The binder covered a largely helical surface of RWD domain-containing protein 1 from Schistosoma, where a helix near the N terminus met a later stretch of helix and loop. No binding was measured for this work, and every structure and effect described is a prediction.

Target sequence: MSVEDCENELLALESIYEDKYQLVQTTPRRKIKVNLNGQSDDSLSTKVRCQLLFELTSNYPNKPPKYQILKPENLSDEDISDINIIINEVIERSLGFVMLFDILTEVQEKLDSICSKILIRQRNEAKENEKLYN

Starting minibinder, 76 residues: SAEELAELEAKLALVQQMLKNFEATHGGDYNGAAEALAKTTDPKRRKELEDAMHRYETYRDMLREVIAKYEEKIAQ

Predicted complex (target, then binder):
């Protein structure tokens, strides 16, 4: 994997995530932080979100990045455990190749799924309340 | 502004060249992996080929998304 591919990944992440992307540190190792928010096709008032902090080791991507899940909101312990599993699965399949975009995409999809579950529960509760008043 | 538009166009050209270089460097291996996958039945080898194809597609699609974002901004 070339140094160019790693630099290209960081450029692409900055372009894709815009104000959700932050370069936190350049030396001695680069740290980047990306804010992720779960999306739903309806107006969901419950905010499902977290931040992923990546530290790029000197031998990234031949060695895994260090990562932390920060500031979780409306994420259960089970959800956080699932996110850790997802991240480690991507890392395992991607060693030797840049992987941050794949990690971010998979975690975003998980957050979207959690939002969908919350929305379905709220709709079911609204239907039950409507039946009580009829 | 004219300066902002020129900067966006330069960034677009840069990312388009990055994609061209990436595909020139790795496209042959991608096509070879696809051909091997069509002929291979061993589950471990199939997984390796699928992972290699996925990594190429993911990186390519990342650059395509950046290109699309710059094209959208230029159109505005």
């Amino acid at each position: 994997m070339s140094v160019e591919d790693c630099e290209n990944e960081l450029l692409a992440l900055e372009s894709i995530y815009e104000d959700k992307y932050q370069l936190v540190q350049t030396t001695p190792r680069r740290k980047i932080k990306v804010n992720l928010n779960g999306q739903s096709d309806d107006s969901l008032s419950t905010k499902v979100r977290c931040q992923l902090l990546f530290e790029l080791t000197s031998n990234y991507p031949n060695k895994p990045p260090k990562y932390q899940i920060l500031k979780p909101e409306n994420l259960s312990d089970e959800d956080i455990s699932d996110i850790n599993i997802i991240i480690n699965e991507v890392i395992e399949r991607s060693l030797g190749f840049v992987m941050l975009f794949d990690i971010l995409t998979e975690v975003q999809e998980k957050l979207d799924s959690i939002c969908s579950k919350i929305l379905i529960r709220q709709r079911n509760e609204a239907k039950e309340n409507e039946k009580l008043y009829n | 502004s004219a300066e902002e538009l020129a900067e966006l166009e330069a960034k677009l050209a840069l990312v388009q060249q990055m994609l061209k270089n990436f595909e020139a460097t790795h496209g042959g291996d991608y096509n070879g992996a696809a051909e091997a996958l069509a002929k291979t039945t061993d589950p471990k080898r199939r997984k390796e080929l699928e992972d290699a194809m996925h990594r190429y597609e993911t990186y390519r699609d990342m650059l395509r998304e950046v290109i699309a974002k710059y094209e959208e901004k230029i159109a505005q």

On the target, this surface ran from Asp5 to Glu18 and from Arg93 to Asp102. The binder met it mainly through its second helix, with Met18 of its first helix resting on target Asn8 and Leu11. Each design was made from, and compared with, the best sequence so far, termed the template. All substitutions were in the binder.

The first design changed methionine 62 to leucine. Met62, in the second helix, packed against target Glu9, Ala12 and Phe101. The model indicated that binding would probably be severely compromised. No reliable pose emerged, suggesting that a branched side chain could not follow the path of the slender, flexible methionine.

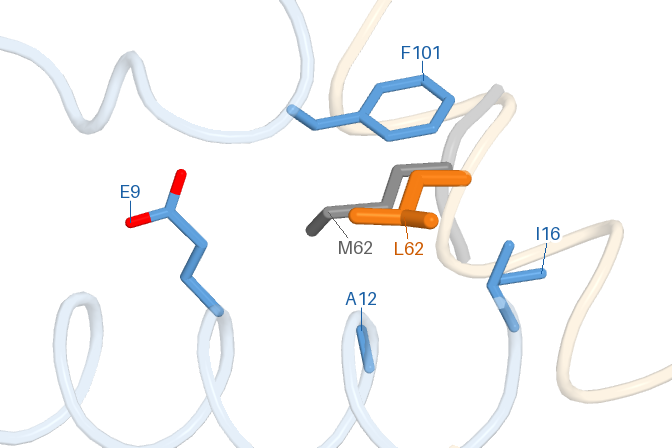
Methionine 62 to leucine near target Glu9, Ala12, Ile16 and Phe101, with the old side chain gray, the new one orange and target residues blue. Throughout, dashed lines are the polar contacts of just the one model drawn; the discussion ignores those that don't recur across predictions.

Glutamate 65 to aspartate shortened a second-helix side chain that lay against target Ile16. With this substitution, binding was presumably much reduced. The complex could not be modelled with confidence. Aspartate kept the charge, so its shorter reach or weaker helix propensity may have been responsible.

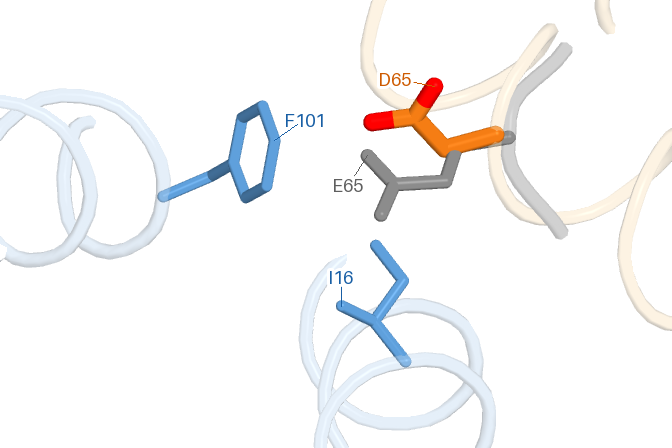
Glutamate 65 to aspartate, with target Ile16 and Phe101.

Methionine 62 to valine returned to the position touching target Glu9, Ala12 and Phe101. Per the model, it probably impaired recognition greatly. The binder found no dependable placement, and valine was likely too short to span these residues.

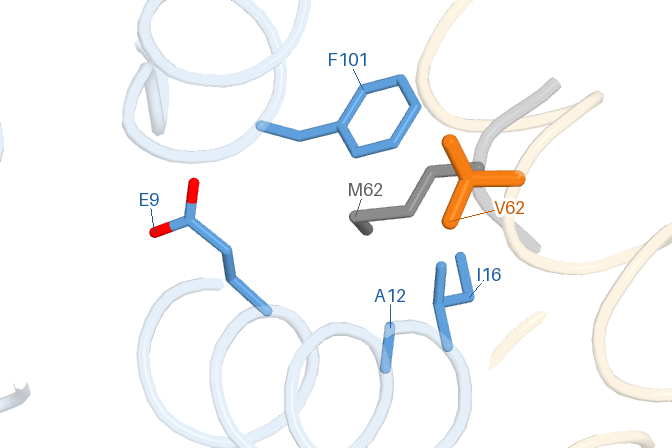
Methionine 62 to valine, with target Glu9, Ala12, Ile16 and Phe101.

Threonine 58 to phenylalanine altered a second-helix residue that packed on target Phe101 and Asp102. Incorporating it was predicted to reduce affinity. The binding mode became uncertain, possibly because a rigid aromatic ring needed more room than the site offered.

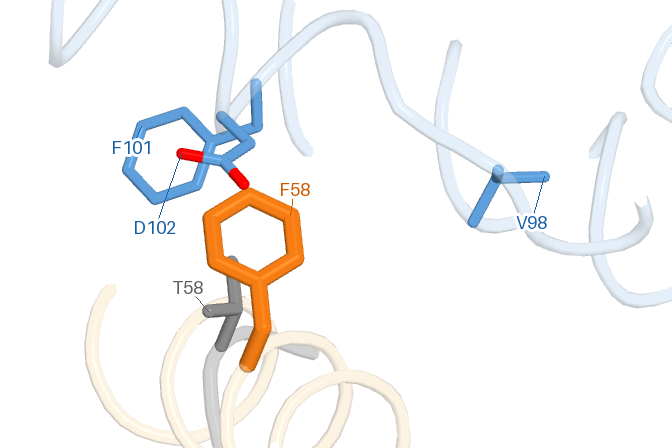
Threonine 58 to phenylalanine, with target Val98, Phe101 and Asp102.

Valine 66 to lysine replaced a second-helix residue seated against target Ala12, Ser15 and Ile16. This design was predicted to underperform the template by a wide margin. It gave no trustworthy complex; a long, charged side chain was probably hard to accommodate where the two helices met.

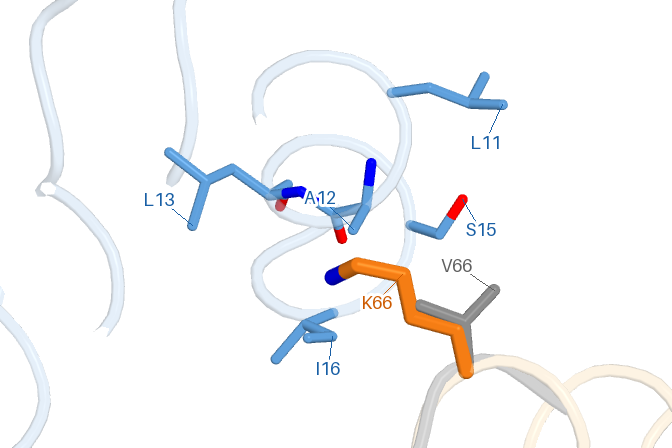
Valine 66 to lysine, laid onto the earlier design's pose, with target Leu11, Ala12, Leu13, Ser15 and Ile16.

Methionine 62 to tyrosine put a ring where the template contacted target Glu9, Ala12 and Phe101. In the model, binding was likely to be badly compromised. No clear pose was obtained. Together with leucine and valine, this suggested that the site selected for shape as well as hydrophobicity.

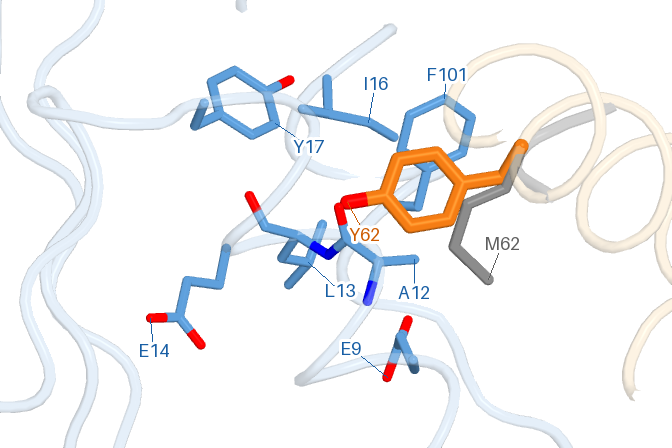
Methionine 62 to tyrosine, laid onto the earlier design's pose, with target Glu9, Ala12, Leu13, Glu14, Ile16, Tyr17 and Phe101.

Valine 66 to isoleucine added one carbon at the contact with target Ala12, Ser15 and Ile16. With it applied, predicted binding fell sharply. The model could not settle on a complex, implying that even a little extra nonpolar bulk was too much here.

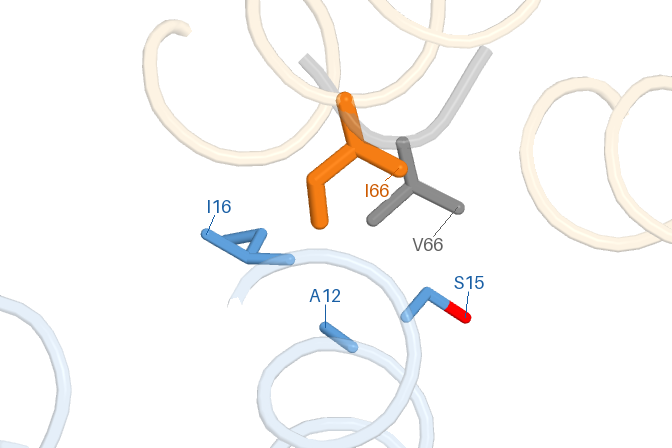
Valine 66 to isoleucine, with target Ala12, Ser15 and Ile16.

Valine 66 to tyrosine presented an aromatic side chain to the same target residues. According to the model, recognition was probably strongly impaired. Again the pose was unresolved, consistent with crowding against the target helix.

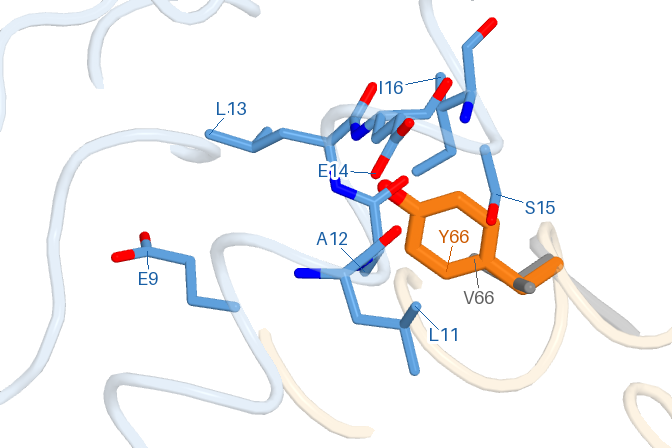
Valine 66 to tyrosine, laid onto the earlier design's pose, with target Glu9 and Leu11 through Ile16.

Arginine 55 to lysine exchanged one basic residue for another in the second helix. Arg55 hydrogen-bonded to the backbone of target Arg93 and packed on Ser94 and Phe97. The substitution was expected to lower affinity. No convincing pose remained, perhaps because lysine lacks the flat guanidinium group that can both donate hydrogen bonds and lie against neighbouring residues.

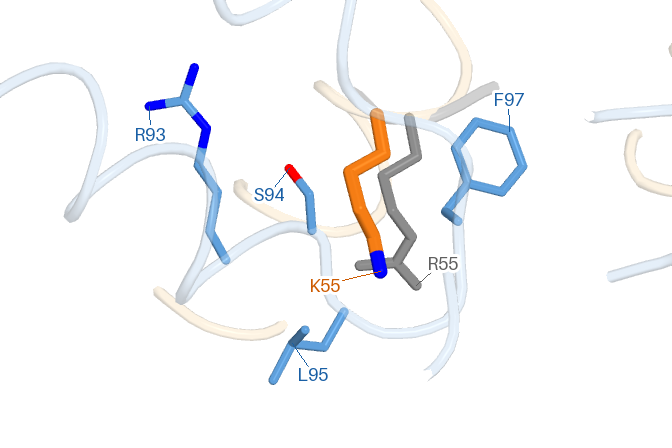
Arginine 55 to lysine, with target Arg93, Ser94, Leu95 and Phe97.

Histidine 54 to asparagine changed the second-helix residue that hydrogen-bonded to target Asp102. Its predicted binding fell short of the template's. Asn54 made no persistent contact with the target; although able to donate a hydrogen bond, it was probably too short to reach the carboxylate.

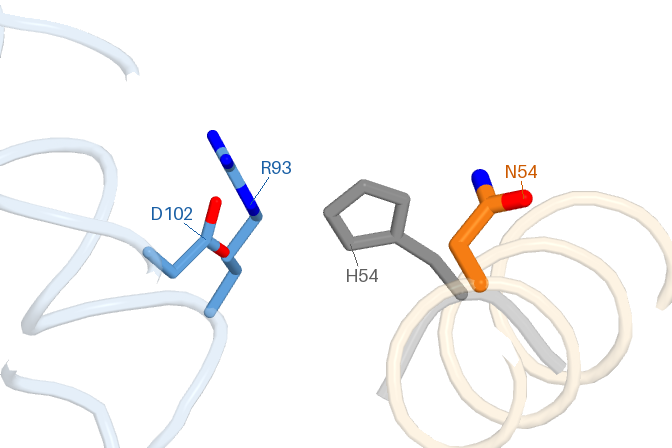
Histidine 54 to asparagine, with target Arg93 and Asp102.

Valine 66 to alanine trimmed the side chain facing target Ala12, Ser15 and Ile16. The model indicated that binding would probably be improved, and this design became the template. Ala66 still packed on Ala12 and Ile16, and a backbone hydrogen bond linked it to Ser15. Binder Lys69 gained packing on Ser15 and a salt bridge with target Glu18, and binder Leu14 reached target Leu11, while binder Tyr70 lost its hydrogen bond to Ser15. The smaller residue plausibly let the helices sit closer, which would also explain why every larger one had fared poorly.

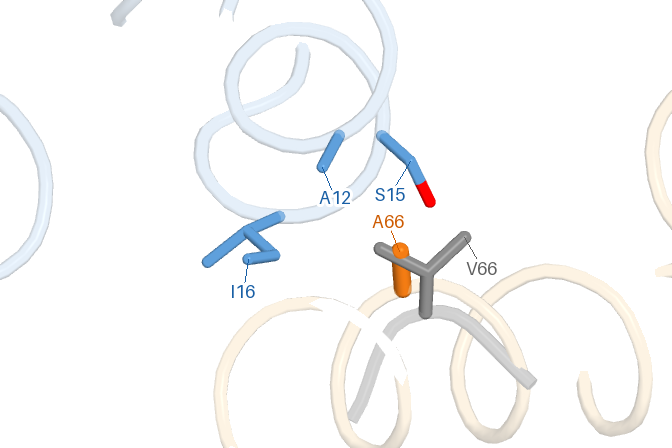
Valine 66 to alanine, with target Ala12, Ser15 and Ile16.

On this Ala66 template, leucine 14 to isoleucine altered the first-helix residue that had come to rest on target Leu11. Binding was presumably greatly reduced. Ile14 only grazed Leu11. Branching nearer the backbone may have pulled its bulk away from the target, though this small contact hardly explained so large an effect.

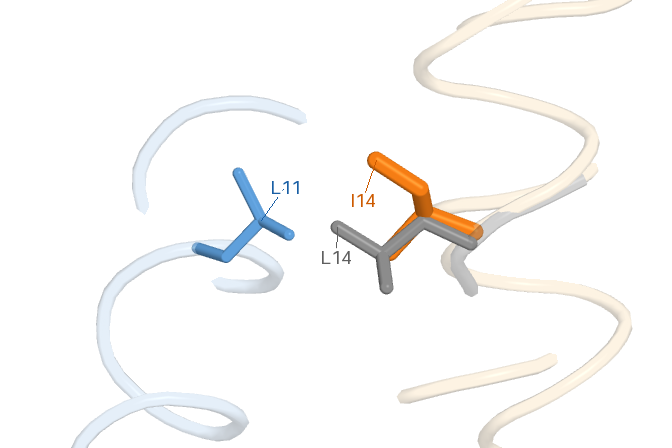
Leucine 14 to isoleucine, with target Leu11.

Tyrosine 59 to tryptophan enlarged a second-helix ring that packed on target Val98. Per the model, it probably impaired recognition severely. No credible pose was found, and the broader indole may not have fitted beside the target loop.

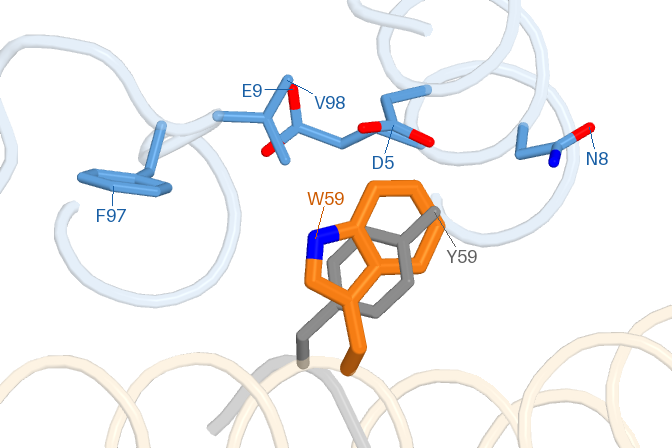
Tyrosine 59 to tryptophan, with target Asp5, Asn8, Glu9, Phe97 and Val98.

Methionine 62 to arginine introduced a positive charge at the contact with target Glu9, Ala12 and Phe101. Incorporating it was predicted to cut affinity substantially. The complex was poorly defined. Any attraction to Glu9 apparently could not offset placing a bulky, charged group in a mostly nonpolar site.

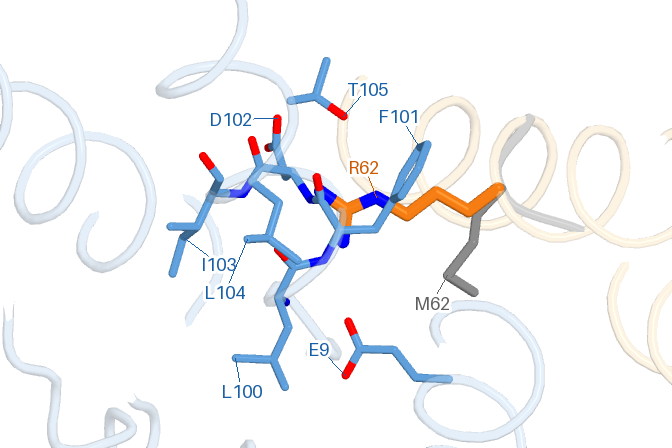
Methionine 62 to arginine, laid onto the earlier design's pose, with target Glu9 and Leu100 through Thr105.

Aspartate 61 to leucine changed a second-helix residue that had no lasting contact with the target. The design was predicted to outperform the template and replaced it. Leu61 packed on target Phe101, as did binder Glu65. Leucine likely covered an exposed part of the aromatic ring that a carboxylate suited poorly, and it may also have steadied the helix.

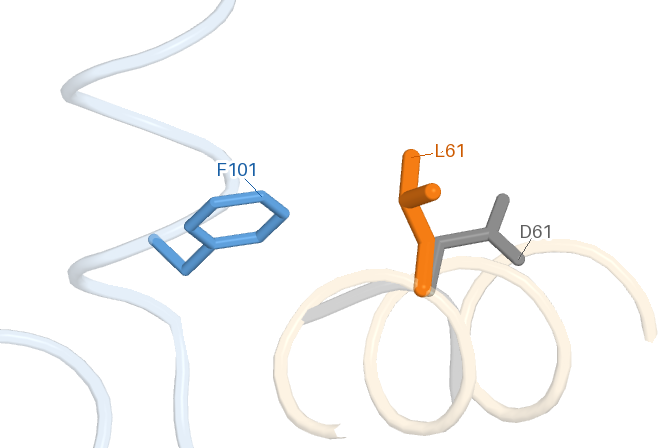
Aspartate 61 to leucine, with target Phe101.

With Ala66 and Leu61 in place, threonine 58 to isoleucine revisited the contact with target Phe101 and Asp102. The model suggested that binding would be improved, and the substitution was carried forward. Ile58 kept both partners and binder His54 gained packing on Asp102, although binder Glu65 no longer touched Phe101. Isoleucine retains threonine's branching while adding nonpolar surface, so it probably filled a space that could not take phenylalanine, though that had been tried on an earlier template.

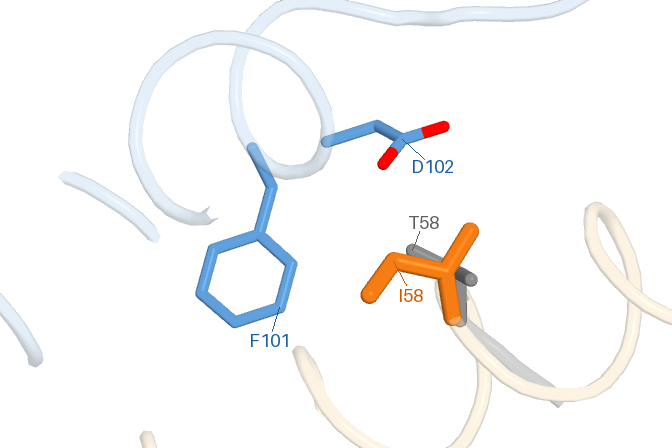
Threonine 58 to isoleucine, with target Phe101 and Asp102.

Alanine 33 to leucine enlarged a first-helix residue that made no sustained contact with the target. With it applied, binding was presumably about the same, and the template was retained. Leu33 also stayed clear of the target, which likely accounted for the lack of effect.

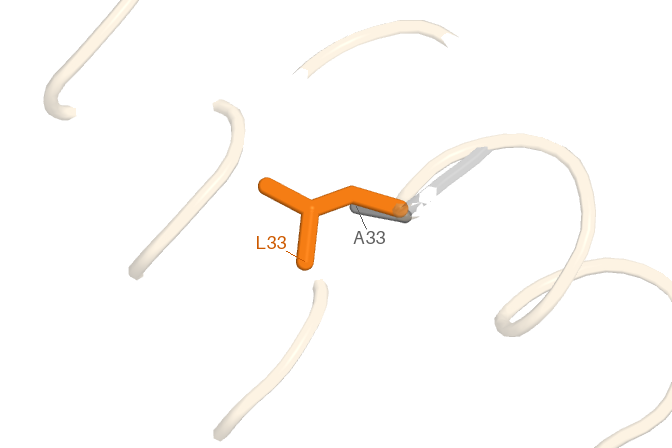
Alanine 33 to leucine, with no target residue close enough to be drawn.

The best design overall combined valine 66 to alanine, aspartate 61 to leucine and threonine 58 to isoleucine. It was predicted to bind far better than the starting sequence, and its interface was modelled with confidence.

Final sequence: SAEELAELEAKLALVQQMLKNFEATHGGDYNGAAEALAKTTDPKRRKELEDAMHRYEIYRLMLREAIAKYEEKIAQ

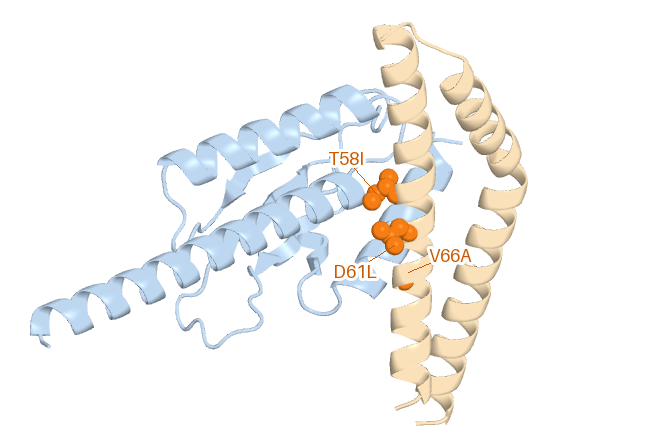
The whole final complex, with the target pale blue, the binder pale orange and the side chains that differ from the start as orange spheres.

The predictions favored a binder whose second helix fitted closely against the target, with nonpolar side chains around target Phe101: isoleucine at 58, leucine at 61 and an unbranched methionine at 62, which also reached target Glu9 and Ala12. Opposite target Ala12, Ser15 and Ile16, position 66 did best as a small alanine. Binder Tyr59 on target Val98, Glu65 on target Ile16, and Leu14 on target Leu11 were each preferred to the one alternative tried.

Polar contacts flanked this core. At one end, the model favored binder His54 bonding to target Asp102 and Arg93, and binder Arg55 bonding to the Arg93 backbone. At the other, binder Lys69 and Lys73 formed salt bridges with target Glu18, although these, like the contacts of binder Met18 and Tyr70, were not tested by substitution. The predictions argued against added bulk at 66, branched, aromatic or charged residues at 62, phenylalanine at 58, tryptophan at 59, isoleucine at 14, and shorter polar replacements at 54, 55 and 65.